A tryptophan on a beta strand is the most distinctive residue of this site, which lies on an NTPase from Chloroflexota (the sequence may cover just one domain). Around it are more strands, a loop carrying a phenylalanine and a short stretch of helix. Every structure and every change in binding described here came from computation, not experiment.

Target sequence: MAPTQAGEGPNCRVISPTPTRVVYFGCGKDCGVRGGPLTPPKVLLTGRPGIGKTTAIMRFLESVPSRRCRGFYTQEWREGGQRVGFWAITLAGERAVLAHVDFSRRHAVGRYGVDVAAFEALVLPELEGRGGAVDLFVLDEIGKMECLSPRFQEAVWRLLEGPVPLLGTIPLQGGGPFIERVRARPDVALWPVTPSNRDALPRQLLERFSVWWAQASEHREGGTP

Starting minibinder: MRRVYRLANRLLILGERDAAAFRRLERRLSRRDARRVAALLERIRRGGMEVSPAVERFIRRHR

A model of the two together, with the target as the first chain:
Amino acid sequence: MAPTQAGEGPNCRVISPTPTRVVYFGCGKDCGVRGGPLTPPKVLLTGRPGIGKTTAIMRFLESVPSRRCRGFYTQEWREGGQRVGFWAITLAGERAVLAHVDFSRRHAVGRYGVDVAAFEALVLPELEGRGGAVDLFVLDEIGKMECLSPRFQEAVWRLLEGPVPLLGTIPLQGGGPFIERVRARPDVALWPVTPSNRDALPRQLLERFSVWWAQASEHREGGTP
Amino acid sequence: MRRVYRLANRLLILGERDAAAFRRLERRLSRRDARRVAALLERIRRGGMEVSPAVERFIRRHR
Repeated sequence: MAPTQAGEGPNCRVISPTPTRVVYFGCGKDCGVRGGPLTPPKVLLTGRPGIGKTTAIMRFLESVPSRRCRGFYTQEWREGGQRVGFWAITLAGERAVLAHVDFSRRHAVGRYGVDVAAFEALVLPELEGRGGAVDLFVLDEIGKMECLSPRFQEAVWRLLEGPVPLLGTIPLQGGGPFIERVRARPDVALWPVTPSNRDALPRQLLERFSVWWAQASEHREGGTP
Repeated sequence: MRRVYRLANRLLILGERDAAAFRRLERRLSRRDARRVAALLERIRRGGMEVSPAVERFIRRHR
């Protein structure tokens, strides 16, 4: 039996930068494709809190200022050196408080109450893609607080199935059934962030997404591979 | 969730998206609630969040 051929060929699933997996499709063929995948990259950075995941994403975004990126990221809110909550910020610069120690515990993670309604109001319009073409969705983080929103979970899943590349972060482990399902998707590339690799990640992200954008431009312009 | 925190989040979002809705919400606040929300928004701004001009005006007006 001929397994998925490493290297060249159409219709291959690649989980980069990890080893190529063998995948069979309806024609009984699959191959590792060098020169670009046929599906948009879905890359999630993982690692310990504070290791530099958000920083790597922001540095990458600085290198692609002409790209239409939509989504959000999060920041800690500190008072007097104590972390008291978290903010969510859209890439358009709109902001709300995601979580705070004094919020209602109707929705909670650890000692923080989570304002799910405010998070949804802030973020979901950006994830629905209205207002023109989107080159990249940024989701920092697909995490426990955000996933208290079933509507956010639905949006994440739709974006992972959709045609637009996605870059985000996800907890290293745990987070509940939905987060575990996202991590387990064969089309999601999990990129661990460590002190030794984090400074190179923005360039590696640029290389990965630029391959896709170059291919997408060729197809849209009627150019053929 | 405390009412003041919910109101602050609504004003943060409306300040970027809907000036008319921002003003309608502001008009419905009691003087006490407006002062408490302004104090909270001031704490948020001092914590490092950039806020819209509408929110900055709200903070000044209801301090």

The binder had 63 residues, so any higher residue number belongs to the target. It began with helix 1 lying across the target's Ala96, Val97 and Leu122, helix 3 beside Trp77, and the following loop against Arg95. Each step was made on the best design so far and compared with it.

## Step 1: Position 40

Mutating Leu40 to Phe raised predicted affinity sharply. The leucine, in helix 3, had only grazed the target's Trp77, whereas the phenylalanine packed against Trp77, His100 and Phe103. The larger ring probably filled this aromatic corner better. Although the binder's Tyr5 lost its packing on His100 and its hydrogen bond to Asp102, Phe40 was carried forward.

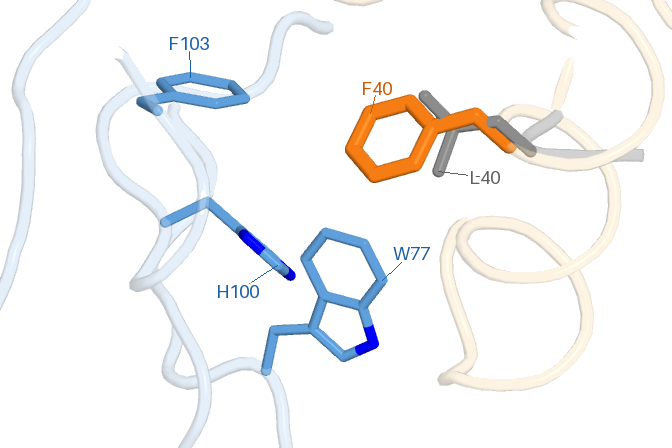
Leu40 (gray, old) to Phe (orange, new), with the target's Trp77, His100 and Phe103 in blue. In every panel, a dashed line is a polar contact in that particular model; the text follows the consensus of the predictions, so the two can differ.

## Step 2: Positions 5, 9 and 16

Predicted affinity fell steeply with Tyr5 to Ile, Asn9 to Ala and Glu16 to Gly, and no reliable binding pose emerged. Along helix 1, Tyr5 had touched Asp102 and Phe103, and Glu16 had touched Glu94. Asn9 had hydrogen-bonded to Asp115 and the Val97 backbone, which an alanine side chain cannot do. That was a plausible cause, though this step could not separate the mutations.

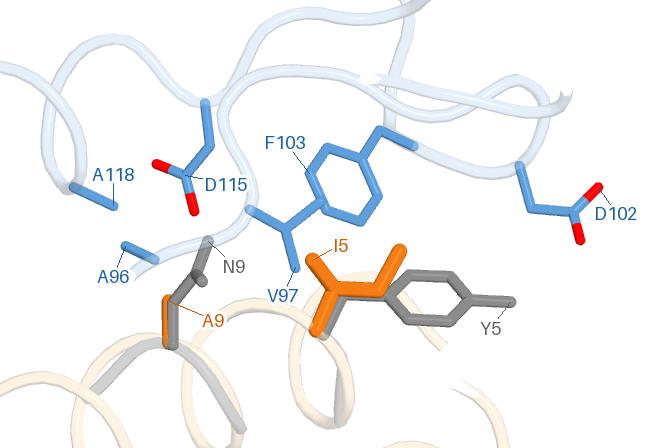
Asn9 to Ala and Tyr5 to Ile, overlaid on the earlier pose near Val97, Phe103 and Asp115.

## Step 3: Positions 17, 43 and 44

Arg17 to Asn, Arg43 to Phe and Ile44 to Glu caused a large fall in predicted affinity, leaving the pose uncertain. The arginines had formed salt bridges with Glu94 and Glu79, respectively, and Arg17 had also bonded to the backbone of Ala121 and Leu122. Ile44 had rested on Trp77, Trp87 and Val97. Removing the positive charges and putting an acid against that greasy surface could each have hurt.

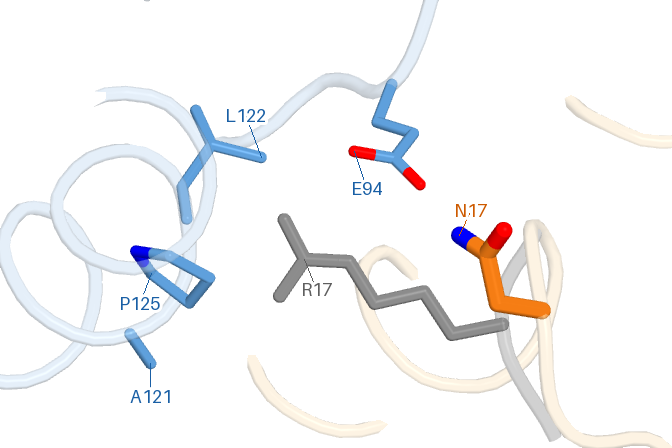
Arg17 to Asn, overlaid on the earlier pose near Glu94, Ala121 and Leu122.

## Step 4: Position 16

With Glu16 to Gly alone, predicted affinity rose. The glutamate had pressed against the target's Glu94, which glycine hardly reached. Relief of like-charge repulsion may have outweighed both glycine's poor helix propensity and Arg17's lost packing on Leu122. Gly16 was kept, and suspicion for step 2 shifted to positions 5 and 9.

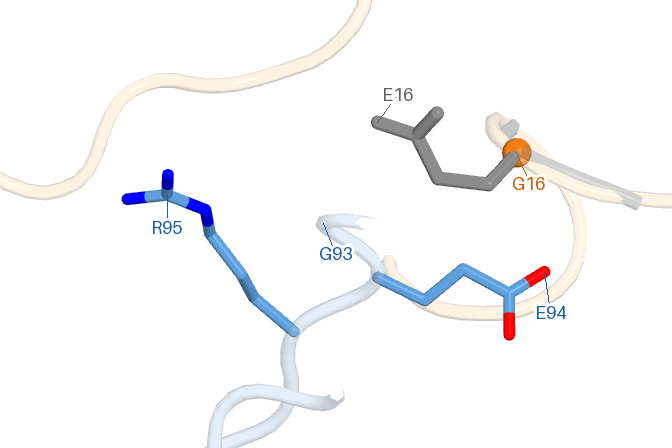
Glu16 to Gly beside the target's Glu94 and Arg95.

## Step 5: Positions 40, 43 and 49

Combining Phe40 to Pro, Arg43 to Leu and Met49 to Phe sent predicted affinity far down, with no dependable pose. The aromatic ring at 40 and the charge facing Glu79 were both removed, and proline tends to disrupt helices. Met49 had lain against Trp87 and Arg95, but whether a ring suited that spot remained unknown.

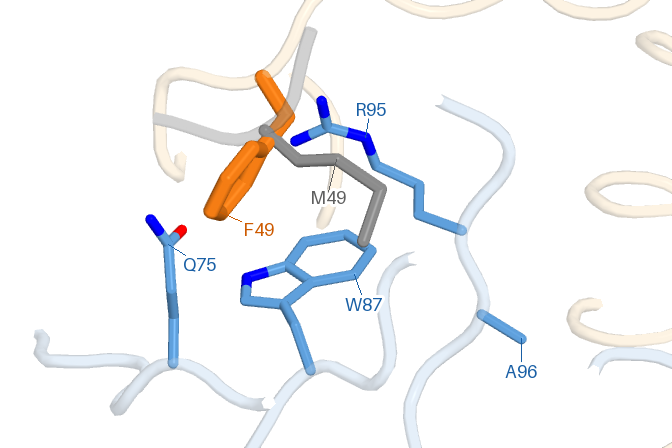
Met49 to Phe near the target's Trp87 and Arg95.

## Step 6: Positions 36, 44 and 54

Predicted affinity rose with Arg36 to Glu, Ile44 to Ala and Ala54 to Leu. Positions 36 and 54 had no lasting target contact before or after. Ala44 still touched Trp77 but gave up Trp87 and Val97. Elsewhere, Asn9 and Leu12 gained packing on Ala96, and Arg43 on Trp77, while Ile13 left Ala118.

A smaller residue at 44 may have let the binder settle differently, but no mutation could be credited individually. All three were carried forward.

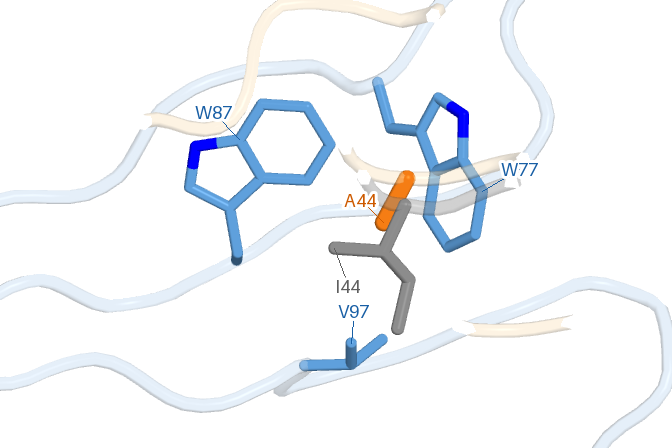
Ile44 to Ala, with the target's Trp77, Trp87 and Val97.

## Step 7: Positions 43, 48 and 50

Arg43 to Asn, Gly48 to Trp and Glu50 to Asp lowered predicted affinity greatly. Arg43 had been lying on Trp77 and forming salt bridges with Glu79 and Asp102, whereas the short, neutral asparagine only hydrogen-bonded to Glu79. Trp48 found no steady partner where glycine had brushed Trp87. Asp50 kept the backbone hydrogen bond to Arg95 but lost the salt bridge. Losing the arginine was a reasonable, unproven explanation.

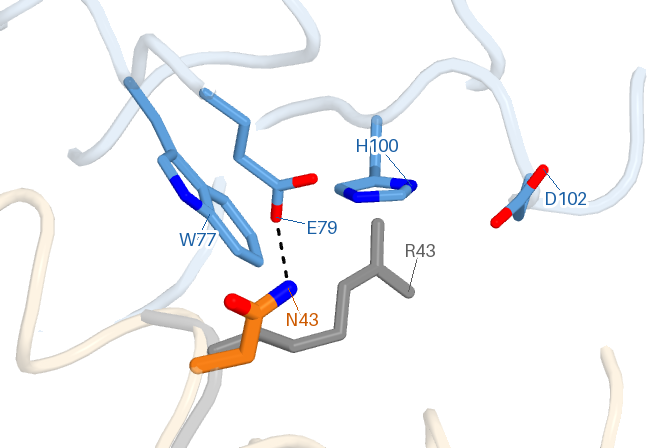
Arg43 to Asn among the target's Trp77, Glu79, His100 and Asp102.

## Step 8: Position 12

Predicted affinity fell when the mutation was Leu12 to Ile. This helix 1 side chain moved from Ala96 to Arg95. Asn9 also lost its packing on Ala96, and Arg43 on Trp77, although Ile13 and Glu50 gained contacts. Since the two residues are isomers, shape was the likely problem.

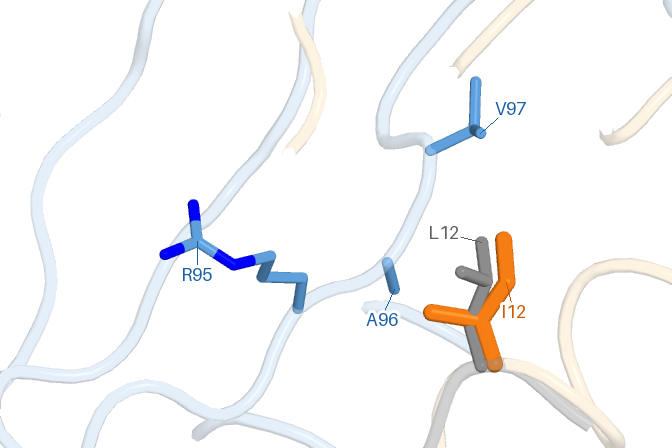
Leu12 to Ile beside the target's Arg95, Ala96 and Val97.

## Step 9: Position 12

Leu12 to Tyr brought a steep fall in predicted affinity. The ring touched both Arg95 and Ala96, but Asn9 and Arg43 lost the same packing as in step 8, and Glu50 lost its backbone hydrogen bond to Arg95. Despite new contacts elsewhere, tyrosine seemed to disturb a fit that leucine allowed.

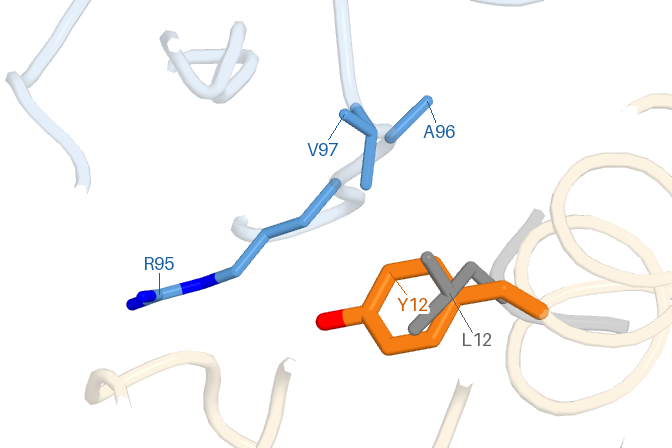
Leu12 to Tyr beside the target's Arg95, Ala96 and Val97.

## Step 10: Position 50

Glu50 to Arg left predicted affinity about level, and Glu50 stayed. Reversing this loop residue's charge removed the salt bridge with Arg95, and Asn9 slipped off Ala96, but the backbone hydrogen bond to Arg95 survived. The salt bridge apparently contributed little, as is common for exposed ion pairs.

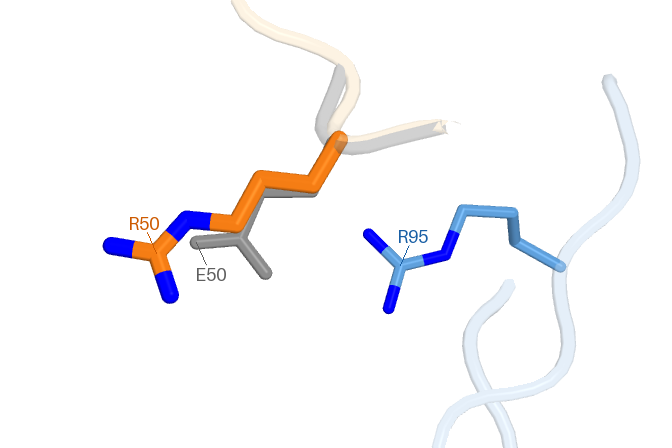
Glu50 to Arg next to the target's Arg95.

## Step 11: Position 5

Predicted affinity barely moved with Tyr5 to His. Histidine packed on Asp102 and Phe103 just as tyrosine had, so a smaller ring seemed sufficient. With nothing gained, tyrosine was retained.

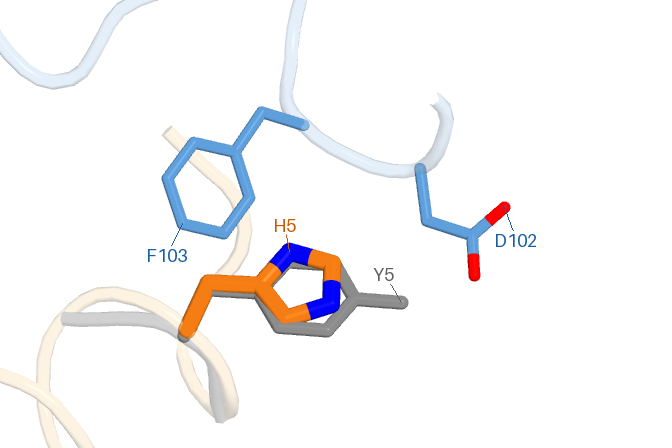
Tyr5 to His against the target's Asp102 and Phe103.

## Step 12: Positions 5, 12 and 50

A large fall in predicted affinity followed Tyr5 to Met, Leu12 to Gln and Glu50 to Asp. Met5 kept Phe103 but lost Asp102. Gln12 traded packing on Ala96 for a hydrogen bond to the Arg95 backbone, while Asp50 held the salt bridge to Arg95 without the backbone bond. Losing Leu12 fitted the earlier pattern, though the other mutations may have contributed.

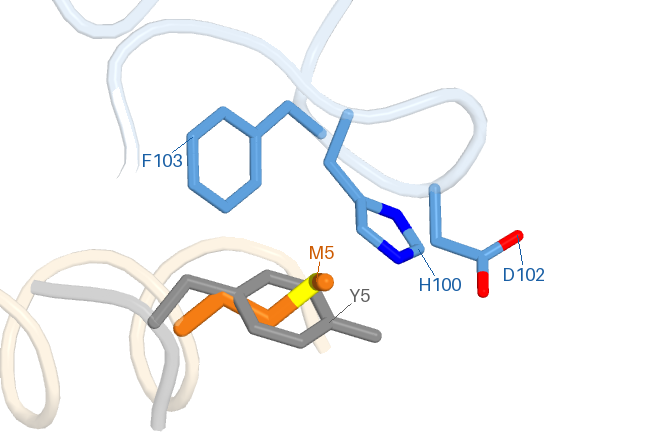
Tyr5 to Met near the target's His100, Asp102 and Phe103.

## Step 13: Positions 9, 13 and 17

After Asn9 to Trp, Ile13 to Phe and Arg17 to Glu, predicted affinity fell heavily and the binder could not be placed with confidence. Large rings replaced Asn9's hydrogen-bonding amide and the isoleucine that had fitted against Ala96 and Leu122. An acid also replaced the salt-bridge partner of Glu94. Crowding and repulsion were both plausible.

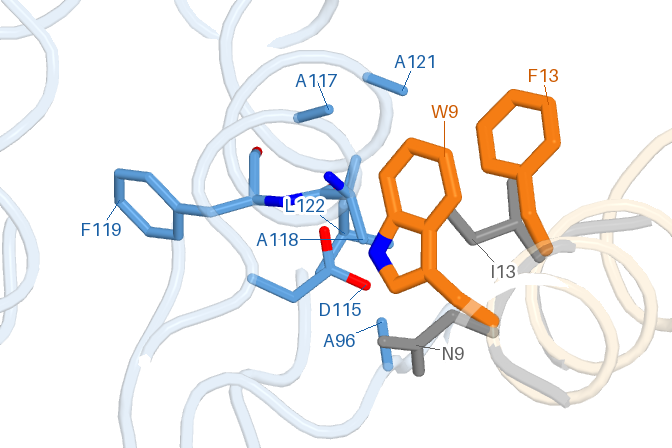
Asn9 to Trp and Ile13 to Phe, overlaid on the earlier pose near Ala96, Asp115, Ala118 and Leu122.

## Step 14: Position 1

Met1 to Asn made little difference to predicted affinity and was not kept. The terminal methionine had touched Phe103 and Asp115, while asparagine made no steady contact. Arg43 gained a hydrogen bond to His100. The methionine's packing appeared dispensable.

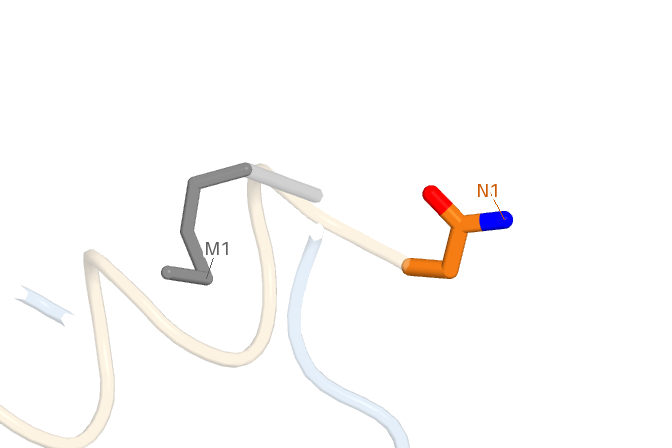
Met1 to Asn, with the old binder overlaid on the new pose and no target residue close enough to draw.

## Step 15: Position 1

Predicted affinity held roughly steady with Met1 to Gln. Glutamine kept the packing on Phe103, lost Asp115 and hydrogen-bonded to the Ser104 backbone. A bond at a potentially mobile chain end may be worth little, and Met1 remained.

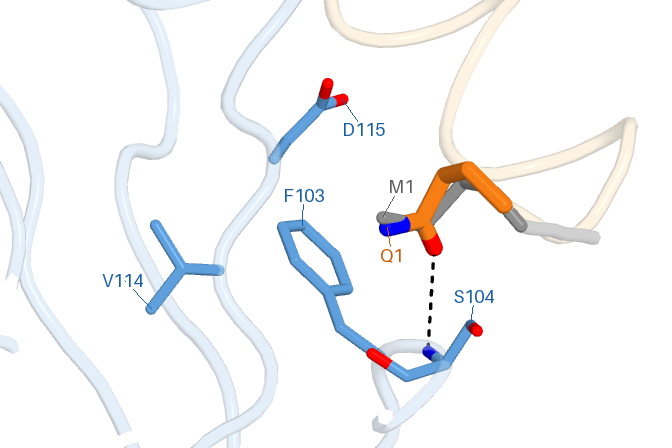
Met1 to Gln near the target's Phe103, Ser104 and Asp115.

## Step 16: Positions 9, 12 and 44

Asn9 to Phe, Leu12 to Phe and Ala44 to Gln cut predicted affinity drastically and gave no trustworthy pose. Asn9 and Leu12 had both sat against Ala96, and Ala44 against Trp77. Every replacement was bulkier, and Phe9 could not supply asparagine's hydrogen bonds, but the blame could not be divided.

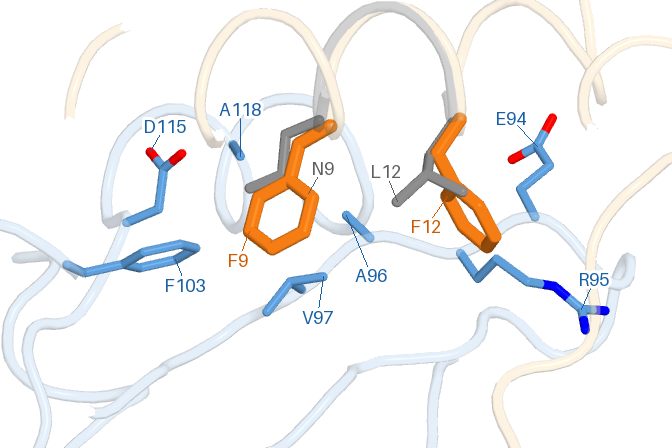
Asn9 to Phe and Leu12 to Phe, overlaid on the earlier pose near Ala96, Val97 and Asp115.

## Step 17: Position 5

With Tyr5 to Gln, predicted affinity was essentially unchanged. Glutamine kept Phe103, left Asp102 and hydrogen-bonded to Asp115 and the Ser104 backbone, while Asn9 lost its packing on Ala96. The new bonds may have merely offset the losses. A ring seemed optional here, but Tyr5 stayed.

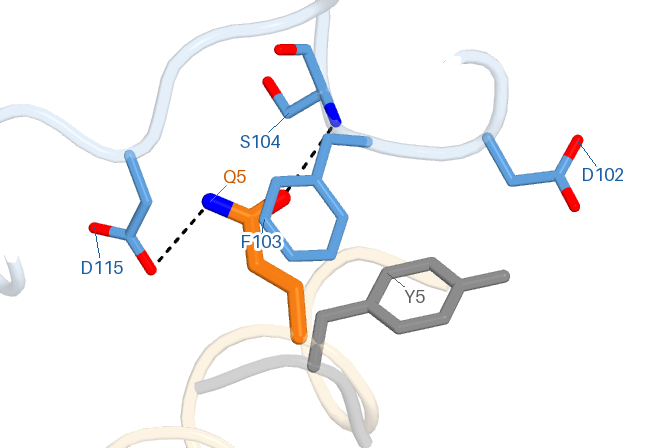
Tyr5 to Gln among the target's Asp102, Phe103, Ser104 and Asp115.

## The best design and what the target wants

The overall best was the step 6 design, carrying Glu16 to Gly, Arg36 to Glu, Leu40 to Phe, Ile44 to Ala and Ala54 to Leu. Its predicted affinity was far above the start's, and its interface was modelled with confidence.

Final sequence: MRRVYRLANRLLILGGRDAAAFRRLERRLSRRDAREVAAFLERARRGGMEVSPLVERFIRRHR

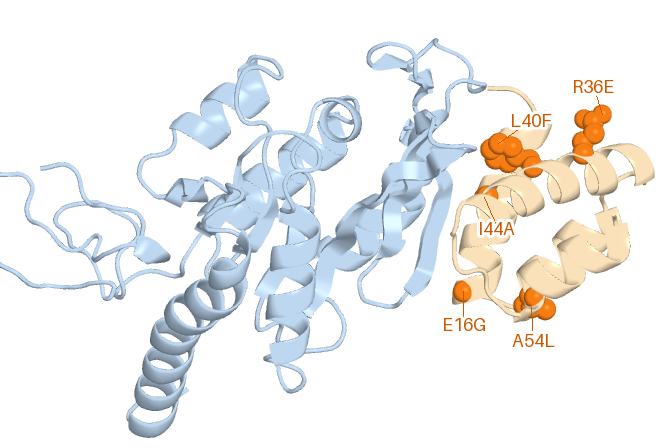
The final complex, with the target pale blue, the binder pale orange and the mutated side chains as orange spheres.

The predictions most clearly favored phenylalanine at binder position 40, against the target's Trp77, His100 and Phe103, along with leucine at 12 on Ala96 and glycine over glutamate at 16 beside Glu94.

They also favored keeping Asn9 bonded to Val97 and Asp115, Ile13 against Ala96 and Leu122, Arg17 facing Glu94, and Arg43 facing Glu79 and Asp102. A small residue at 44 suited Trp77. Those positions were only changed in combinations, so the evidence was weaker. Positions 1, 5 and 50 tolerated the single mutations tried, with position 50 holding Arg95 through its backbone.

The predictions argued against isoleucine or tyrosine at 12 and an acid next to Glu94. More tentatively, they disfavored bulky rings at 9 and 13, proline in helix 3 and removal of the arginines facing the target's acidic residues.